# Fitting a minibinder to a Rhodanobacter RES domain protein

The site on this RES domain-containing protein from Rhodanobacter poses a mixed chemical problem. Nonpolar side chains lie beside loops bearing acidic residues and exposed backbone, so a binder must cover greasy surface without stranding polar groups away from water.

Target sequence: MRLWRLSRHASLDGRGGLFAAGRWHSQGRPVLYTATSPSGALVEVLVHLDVEPQEIPDGYRLLGVDVPDDAMNDARGEPMVGRSPNLDGSRALGDAWLRGCDSLLCRVPSAIISHTDNVLINPAHPDMTKVVLSIDEPFTFDGRLLGVVE

Starting binder, a helical minibinder of 92 residues: GEEEEEREEVVEEVRKLLRALSRLLRRYIKKIDRVKSKSEKLARLRRIAAFINAVLDLLEEEYGGISEPVARAIRNFRGYLEGIEREWRRRQ

Computed backbone of the complex, before any changes:
């Protein structure tokens, strides 16, 4: 099964979680956030575009991350089911999953795409050795206006 | 059949993503409209456009050859974007 991430850092160690909290983890916890498609991965980054609103994004890489198919099947039973709780609640659930280290993967609801799950990867899980960075490509944007197709 | 159900699932997945893009675009247009500088408004519009076009190009690459309903959904969304841009330009 291939998962997708758009990131400025081409690594699987989840070290970004050490320096910043996310929706599903507190600061100081290694974790990887992935989407189930390349376009889904892009949409998840779009939420943050107003941090630097005057610049075309650069320095991004499109990452393809291969996980065992049986790990994906096990992810469906994880405790974060259905609703998006408030930010403190979702962080507590994610922190508990990371601490418990019960599964390699955890399905979480997308805050952006309705009725769609994203996938967290716990770098501390023993099966992390089975996770492979299979795609690592520079990703560039162009400055087309809306409605213009290249 | 089972193959037809899988294609219908892909079409719905694409539609979910396009609805999310529409909501995000509308949110950013409201923010852009509050900016005082015309040059800054255009820069922000170009940034969001670059991102939306990249998403649509990937969707077309991932799904556009699978079925006509997917290709049509993408084409219709590009038309919707053109309409939003024309309306926005008229308000400026």
């Amino acid at each position: 099964m291939r998962l997708w991430r758009l990131s400025r850092h081409a690594s699987l160690d989840g070290r970004g979680g050490l320096f910043a909290a996310g929706r599903w983890h507190s600061q100081g916890r290694p974790v990887l956030y992935t989407a189930t498609s390349p376009s889904g991965a892009l949409v998840e980054v779009l939420v943050h575009l107003d941090v630097e609103p005057q610049e075309i994004p650069d320095g991004y890489r499109l990452l393809g991350v291969d996980v065992p198919d049986d790990a994906m099947n096990d992810a469906r039973g994880e405790p974060m089911v259905g609703r998006s709780p408030n930010l403190d609640g979702s962080r507590a659930l994610g922190d508990a999953w990371l601490r418990g280290c019960d599964s390699l993967l955890c399905r979480v609801p997308s805050a952006i795409i309705s009725h769609t799950d994203n996938v967290l990867i716990n770098p501390a899980h023993p099966d992390m050795t089975k996770v492979v960075l299979s795609i690592d490509e520079p990703f560039t944007f162009d400055g087309r206006l809306l409605g213009v197709v290249e | 059949g089972e193959e037809e159900e899988e294609r219908e699932e892909v079409v719905e997945e694409v539609r979910k993503l396009l609805r999310a893009l529409s909501r995000l675009l509308r949110r950013y247009i409201k923010k852009i409209d509050r900016v005082k500088s015309k040059s800054e408004k255009l820069a922000r519009l170009r940034r969001i456009a670059a991102f939306i076009n990249a998403v649509l190009d990937l969707l077309e690459e991932e799904y556009g050859g699978i079925s006509e309903p997917v290709a049509r959904a993408i084409r219709n969304f590009r038309g919707y974007l053109e309409g939003i841009e024309r309306e926005w330009r008229r308000r400026q």

All structures and binding outcomes here are computed rather than measured. Each step changes the working design, the best binder so far, and is judged against it.

## Helix 2 and its surroundings

Problem 1. Should R47V be avoided in the starting binder?

Solution. Yes, predicted binding drops sharply. The binder's Arg47, on helix 2, hydrogen-bonds to the backbone of target Leu49 and Glu55 and lies against Glu52. The valine variant has no reliable placement. A short nonpolar side chain cannot make those bonds, which this version of the interface appears to need.

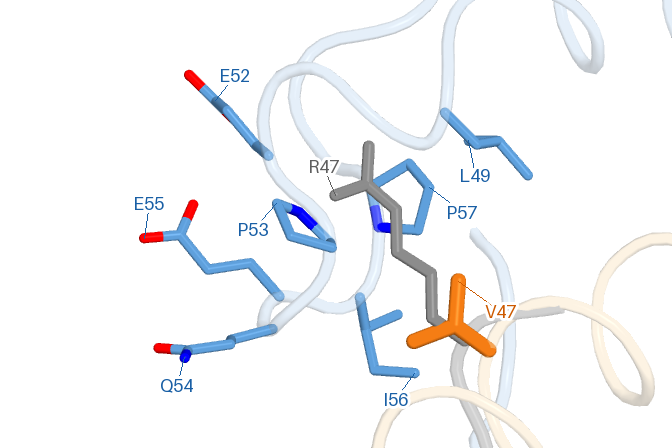
R47V is overlaid on the earlier pose near target Leu49, Glu52 and Glu55, with the old side chain gray, the new one orange and target residues blue. In every panel, a dashed line is a polar contact in that particular model; the discussion ignores those that don't recur across predictions.

Problem 2. State how the E62K substitution alters the interaction between binder and target.

Solution. The modelled interaction is greatly diminished. The binder's Glu62, further along helix 2, rests on target Pro38 and hydrogen-bonds to Ser39. Lysine reverses the charge and cannot accept a hydrogen bond, a likely reason that no convincing complex emerges.

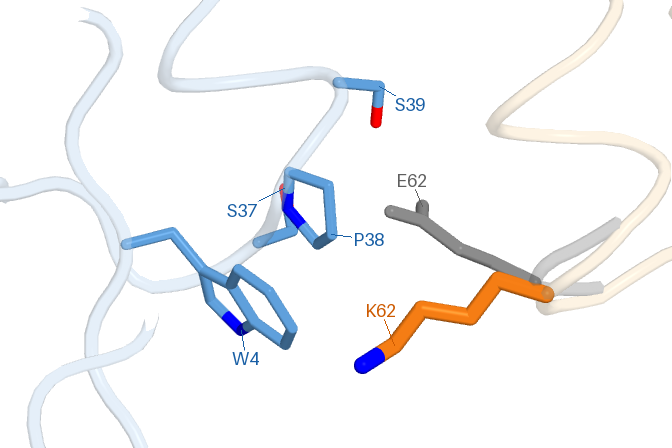
E62K is superimposed on the earlier pose beside target Ser37, Pro38 and Ser39.

Problem 3. Which direction does binding move with N53R?

Solution. Downward, by prediction. The binder's Asn53, in mid-helix 2, hydrogen-bonds to the backbone of target Leu145. The longer arginine may be unable to reproduce that geometry in this design, although the variant's position is too uncertain to tell.

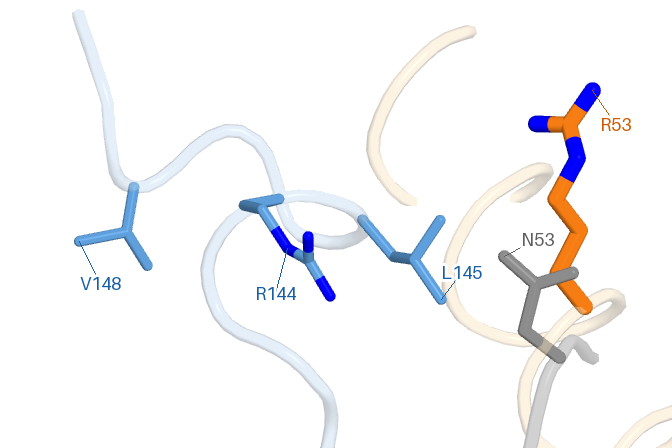
N53R is shown with target Arg144, Leu145 and Val148.

Problem 4. In what direction, if any, would A20P+A54N move binding?

Solution. Steeply downward, the prediction says, with no dependable pose. The binder's Ala20, on helix 1, fits against target Ile112 and Ile113, while its Ala54, on helix 2, meets target Phe139 and Phe141. Proline tends to break helices, and asparagine brings a polar amide to aromatic surface. Either could be responsible.

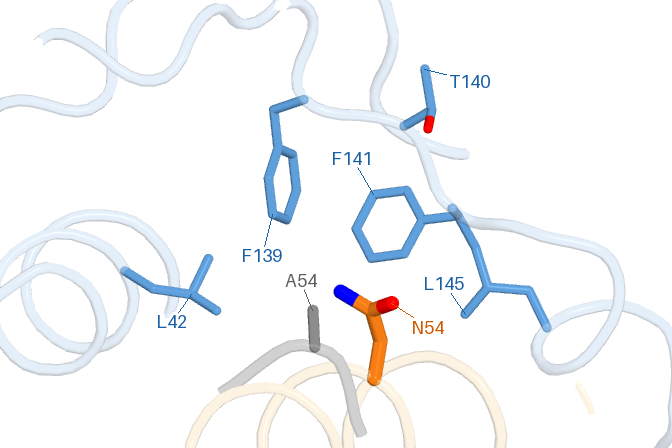
A54N is shown among target Leu42, Phe139 and Phe141.

Problem 5. Is the R46L variant predicted to strengthen or weaken binding?

Solution. It is predicted to weaken it. The binder's Arg46, on helix 2, donates a hydrogen bond to the backbone of target Gly143. Leucine's side chain has no donor, which may explain why the variant's placement becomes doubtful. The starting binder remains the working design.

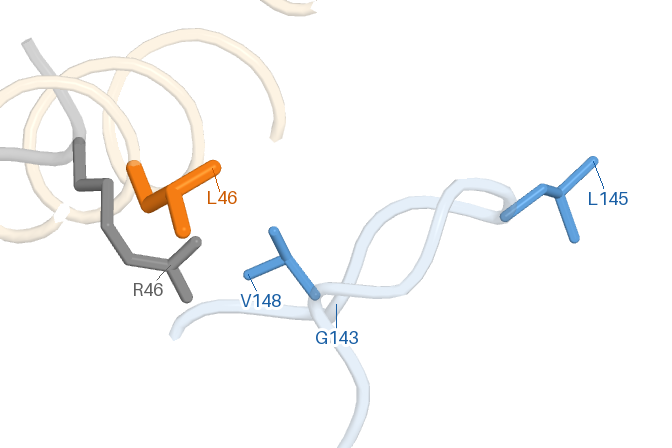
R46L is shown near target Gly143, Leu145 and Val148.

Problem 6. Does A50I+F51Q weaken or strengthen the association?

Solution. It strengthens the computed association, and both changes enter the working design. The binder's Ala50 only grazes the target, whereas Ile50 reaches target Ile56 and Phe141. Next door on helix 2, Gln51 keeps Phe51's contacts with target Leu46 and Phe141 but gives up Val45, Leu49 and Pro57.

The binder's Val55 gains contact with target Leu46, and its Arg47 shifts to bond with the backbone of target Pro53 and Gln54. Moving nonpolar bulk from position 51 to 50 may seat the helix better, but neither change can be credited alone.

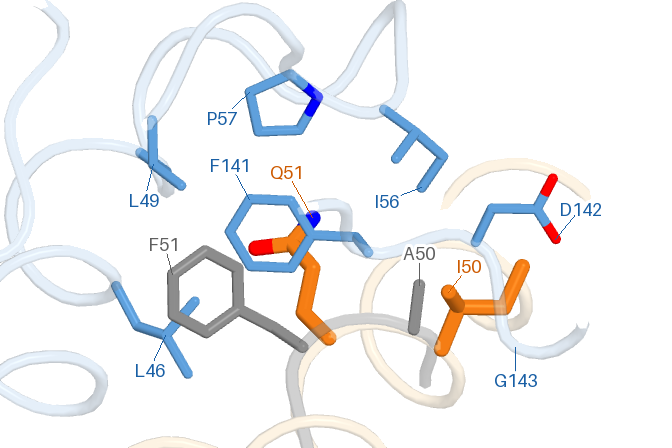
A50I+F51Q is shown with target Leu46, Leu49, Ile56, Pro57 and Phe141.

## Where helices 1 and 2 meet the target

Problem 7. Should K16D+R44M be avoided?

Solution. As a pair, yes: predicted binding drops, and the pose is uncertain. The binder's Lys16, on helix 1, hydrogen-bonds to the backbone of target His115, while its Arg44, on helix 2, just brushes target Pro53. Aspartate is shorter than lysine and cannot donate that bond, making K16D the likelier cause, though it is not tested alone.

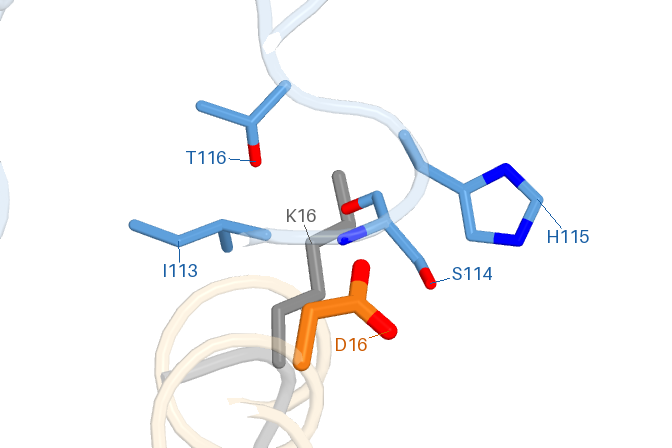
K16D is shown beside target Ile113, Ser114, His115 and Thr116.

Problem 8. State how the L21R+R47Q substitutions alter the interaction.

Solution. The predicted interaction is severely diminished, leaving no trustworthy arrangement. The binder's Leu21, on helix 1, lightly touches target Val43, so arginine there could bring charge into nonpolar surroundings. Glutamine at binder position 47 may also fall short of arginine's bonds to the backbone of target Pro53 and Gln54. The two effects cannot be separated.

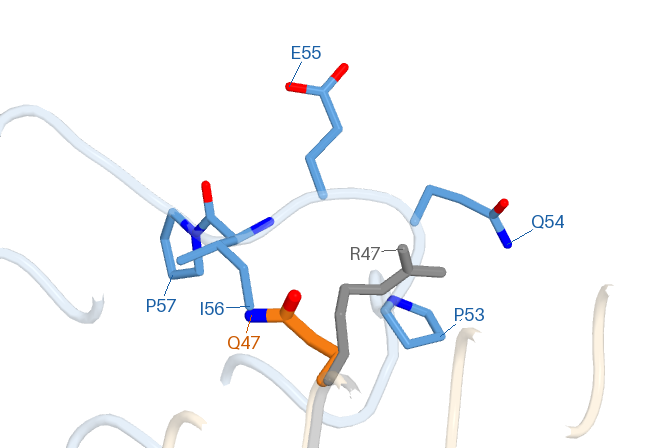
R47Q is laid over the earlier pose alongside target Pro53, Gln54, Glu55 and Ile56.

Problem 9. Which direction does binding move with Y28Q+K31F?

Solution. Far downward in the prediction, with no settled pose. On helix 1, the binder's Tyr28 hydrogen-bonds to the backbone of target Leu46 and leans on Asp50, which also forms a salt bridge with binder Lys31. Phenylalanine cannot make that bridge, and glutamine may not reach as far as tyrosine. Either loss could contribute.

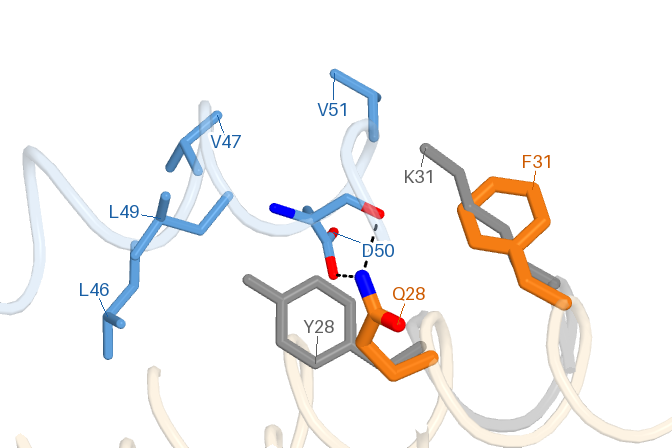
Y28Q+K31F is shown with target Leu46, Val47, Leu49, Asp50 and Val51.

Problem 10. In what direction, if any, would R47G+V55N move binding?

Solution. Sharply downward, as modelled, and the complex is poorly defined. Glycine removes the binder's Arg47 side chain and tends to loosen a helix. The binder's Val55 nestles among target Leu42, Val43 and Leu46, where asparagine would find little to hydrogen-bond with. Both are plausible causes.

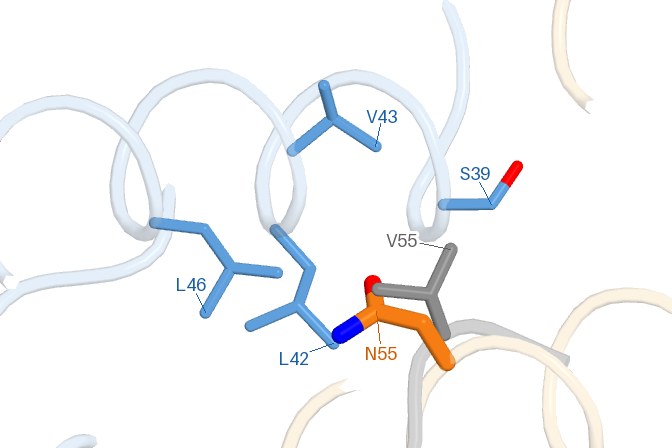
V55N is placed on the earlier pose among target Ser39, Leu42, Val43 and Leu46.

## Along the target's acidic loop

Problem 11. Is R47V predicted to strengthen or weaken binding now that the working design carries A50I+F51Q?

Solution. It is predicted to strengthen it, and the change is kept. The binder's Arg47 bonds to the backbone of target Pro53 and Gln54 and lies along Gln54, Glu55 and Ile56. Val47 instead sits against target Pro53 and Glu55, and binder Ile48 also reaches that proline.

The same change does badly in step 1. The substitutions at binder positions 50 and 51 apparently let compact nonpolar contact replace arginine's hydrogen bonds, so a change's value depends on its neighbours.

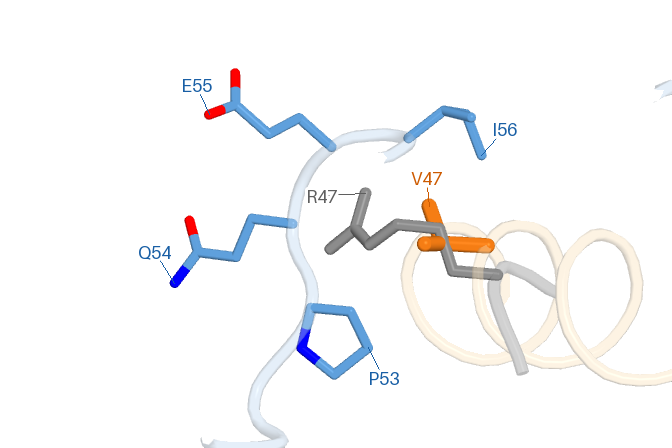
R47V is shown with target Pro53, Gln54, Glu55 and Ile56.

Problem 12. Does R44M+L59M weaken or strengthen the association?

Solution. It strengthens the predicted association, and both helix 2 changes carry forward. The binder's Arg44, by now in a salt bridge with target Glu52, gives way to a methionine lying against target Val51 and Pro53. Binder Glu40 and Ala43 also meet that proline. The binder's Met59 makes fainter contact with target Ser39 than Leu59 does.

Nonpolar coverage of the loop is a plausible explanation, although neither change is isolated. R44M's presence here also strengthens the suspicion against K16D in step 7.

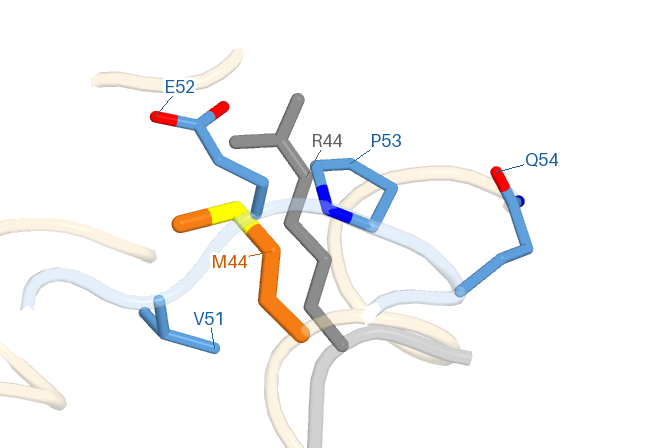
R44M is shown next to target Val51, Glu52, Pro53 and Gln54.

Problem 13. Should Y28K be avoided?

Solution. No, it boosts predicted binding and joins the working design. At this stage, the binder's Tyr28 only rests against target Val51. Lys28 keeps that contact, adds target Leu46, and hydrogen-bonds to the backbone of target Leu46 and Leu49. Binder Gln51 also gains a bond to the backbone of target Asp50.

Lysine seems well suited because its chain covers nonpolar surface while its charged tip reaches carbonyls at the end of a target helix. The glutamine in step 9 is shorter and uncharged, and comes with a second change.

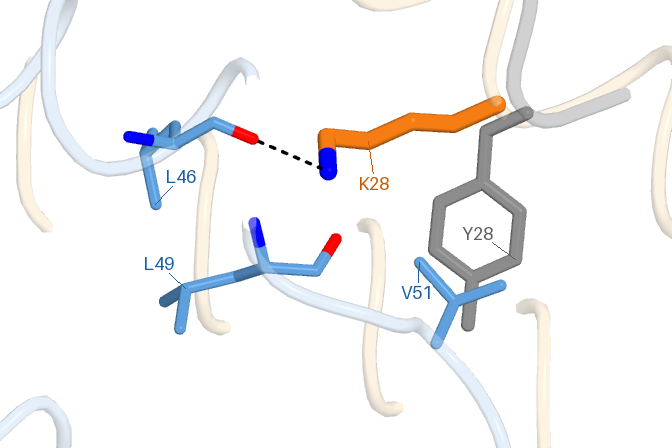
Y28K is shown with target Leu46, Leu49 and Val51.

## Centre and margins of the interface

Problem 14. State how N53R alters the interaction in the current working design.

Solution. It leaves the modelled interaction about the same and is not adopted. Neither asparagine nor arginine at binder position 53 keeps a lasting hold on the target. The bond to target Leu145 that is at stake in step 3 is already gone, which probably explains the new tolerance.

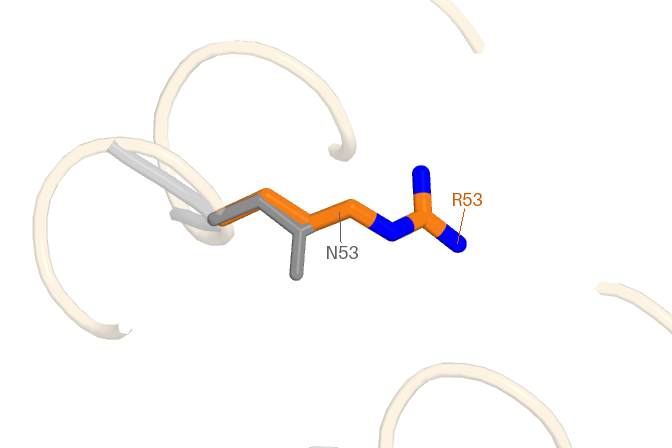
N53R is shown with no target residue near enough to draw.

Problem 15. Which direction does binding move with L17K+V55A?

Solution. Steeply downward, by prediction, with no credible pose. The binder's Leu17, on helix 1, contacts target Ser39, and its Val55 fits against target Leu42 and Val43. Lysine may bury a charge, while alanine may leave a gap. Both replacements of Val55 accompany large losses, but each comes with another change.

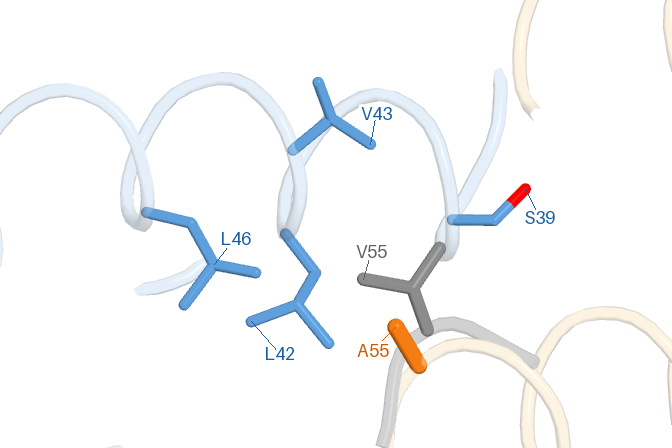
V55A is overlaid on the earlier pose near target Ser39, Leu42, Val43 and Leu46.

Problem 16. In what direction, if any, would E3A move binding?

Solution. No direction; predicted binding essentially stays put, and the working design keeps its glutamate. Binder position 3, near the start of helix 1, has no consistent target contact with either side chain, so little effect is expected.

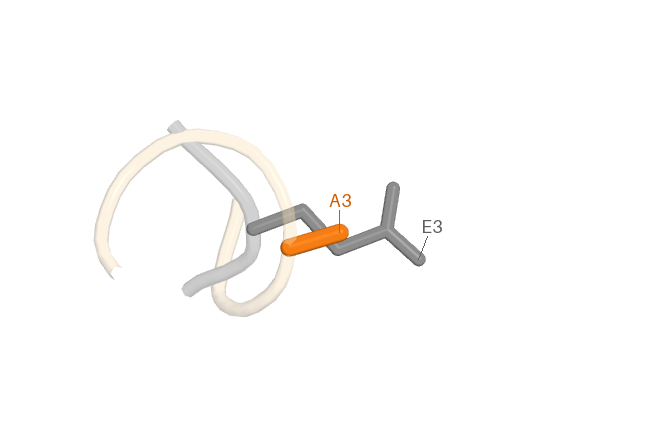
E3A is shown with no target residue within drawing range.

## What this target wants

The best design is the one reached in step 13, carrying Y28K+R44M+R47V+A50I+F51Q+L59M. It has a confidently modelled interface and is predicted to bind far better than the starting binder.

Final sequence: GEEEEEREEVVEEVRKLLRALSRLLRRKIKKIDRVKSKSEKLAMLRVIAIQINAVLDLMEEEYGGISEPVARAIRNFRGYLEGIEREWRRRQ

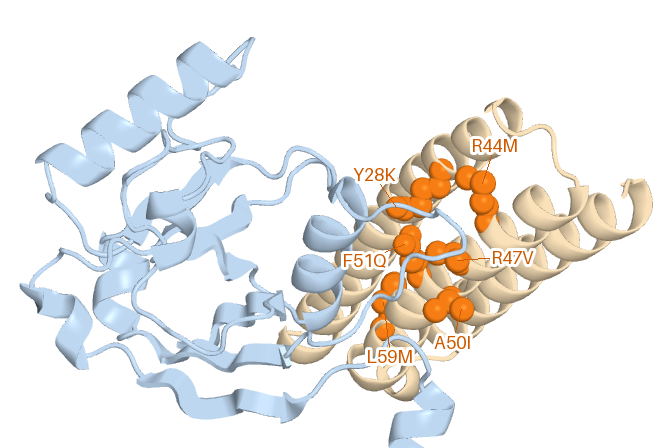
The final complex is shown with the target pale blue, the binder pale orange and side chains that differ from the start as orange spheres.

The predictions favor a nonpolar face on binder helix 2. Val55 and Leu58 cover the target patch around Leu42, while Ile50 and the small Ala54 meet target Phe141. With Ile50 and Gln51 in place, nonpolar side chains also suit binder positions 44 and 47, beside target Val51 and Pro53. On binder helix 1, Ala20 fits against target Ile112 and Ile113, and Leu24 against target Leu46 and Val47.

Around this face, the favored design supplies hydrogen bonds, mostly to backbone. Long, positively charged donors at binder positions 16, 23 and 28 reach target His115, Ile112 and Ser114, and Leu46 and Leu49, respectively. The binder's Gln51 bonds to the backbone of target Asp50, and its Glu62 to target Ser39.

The predictions argue most directly against a positive charge at binder position 62. Paired changes also suggest avoiding proline or glycine within the binding helices, charge at binder positions 17 and 21, polar side chains at 54 and 55, a smaller one at 55, and loss of lysine at 16 or 31. Binder positions 47 and 53 respond differently as the interface evolves, so each change is best judged in the design that will carry it.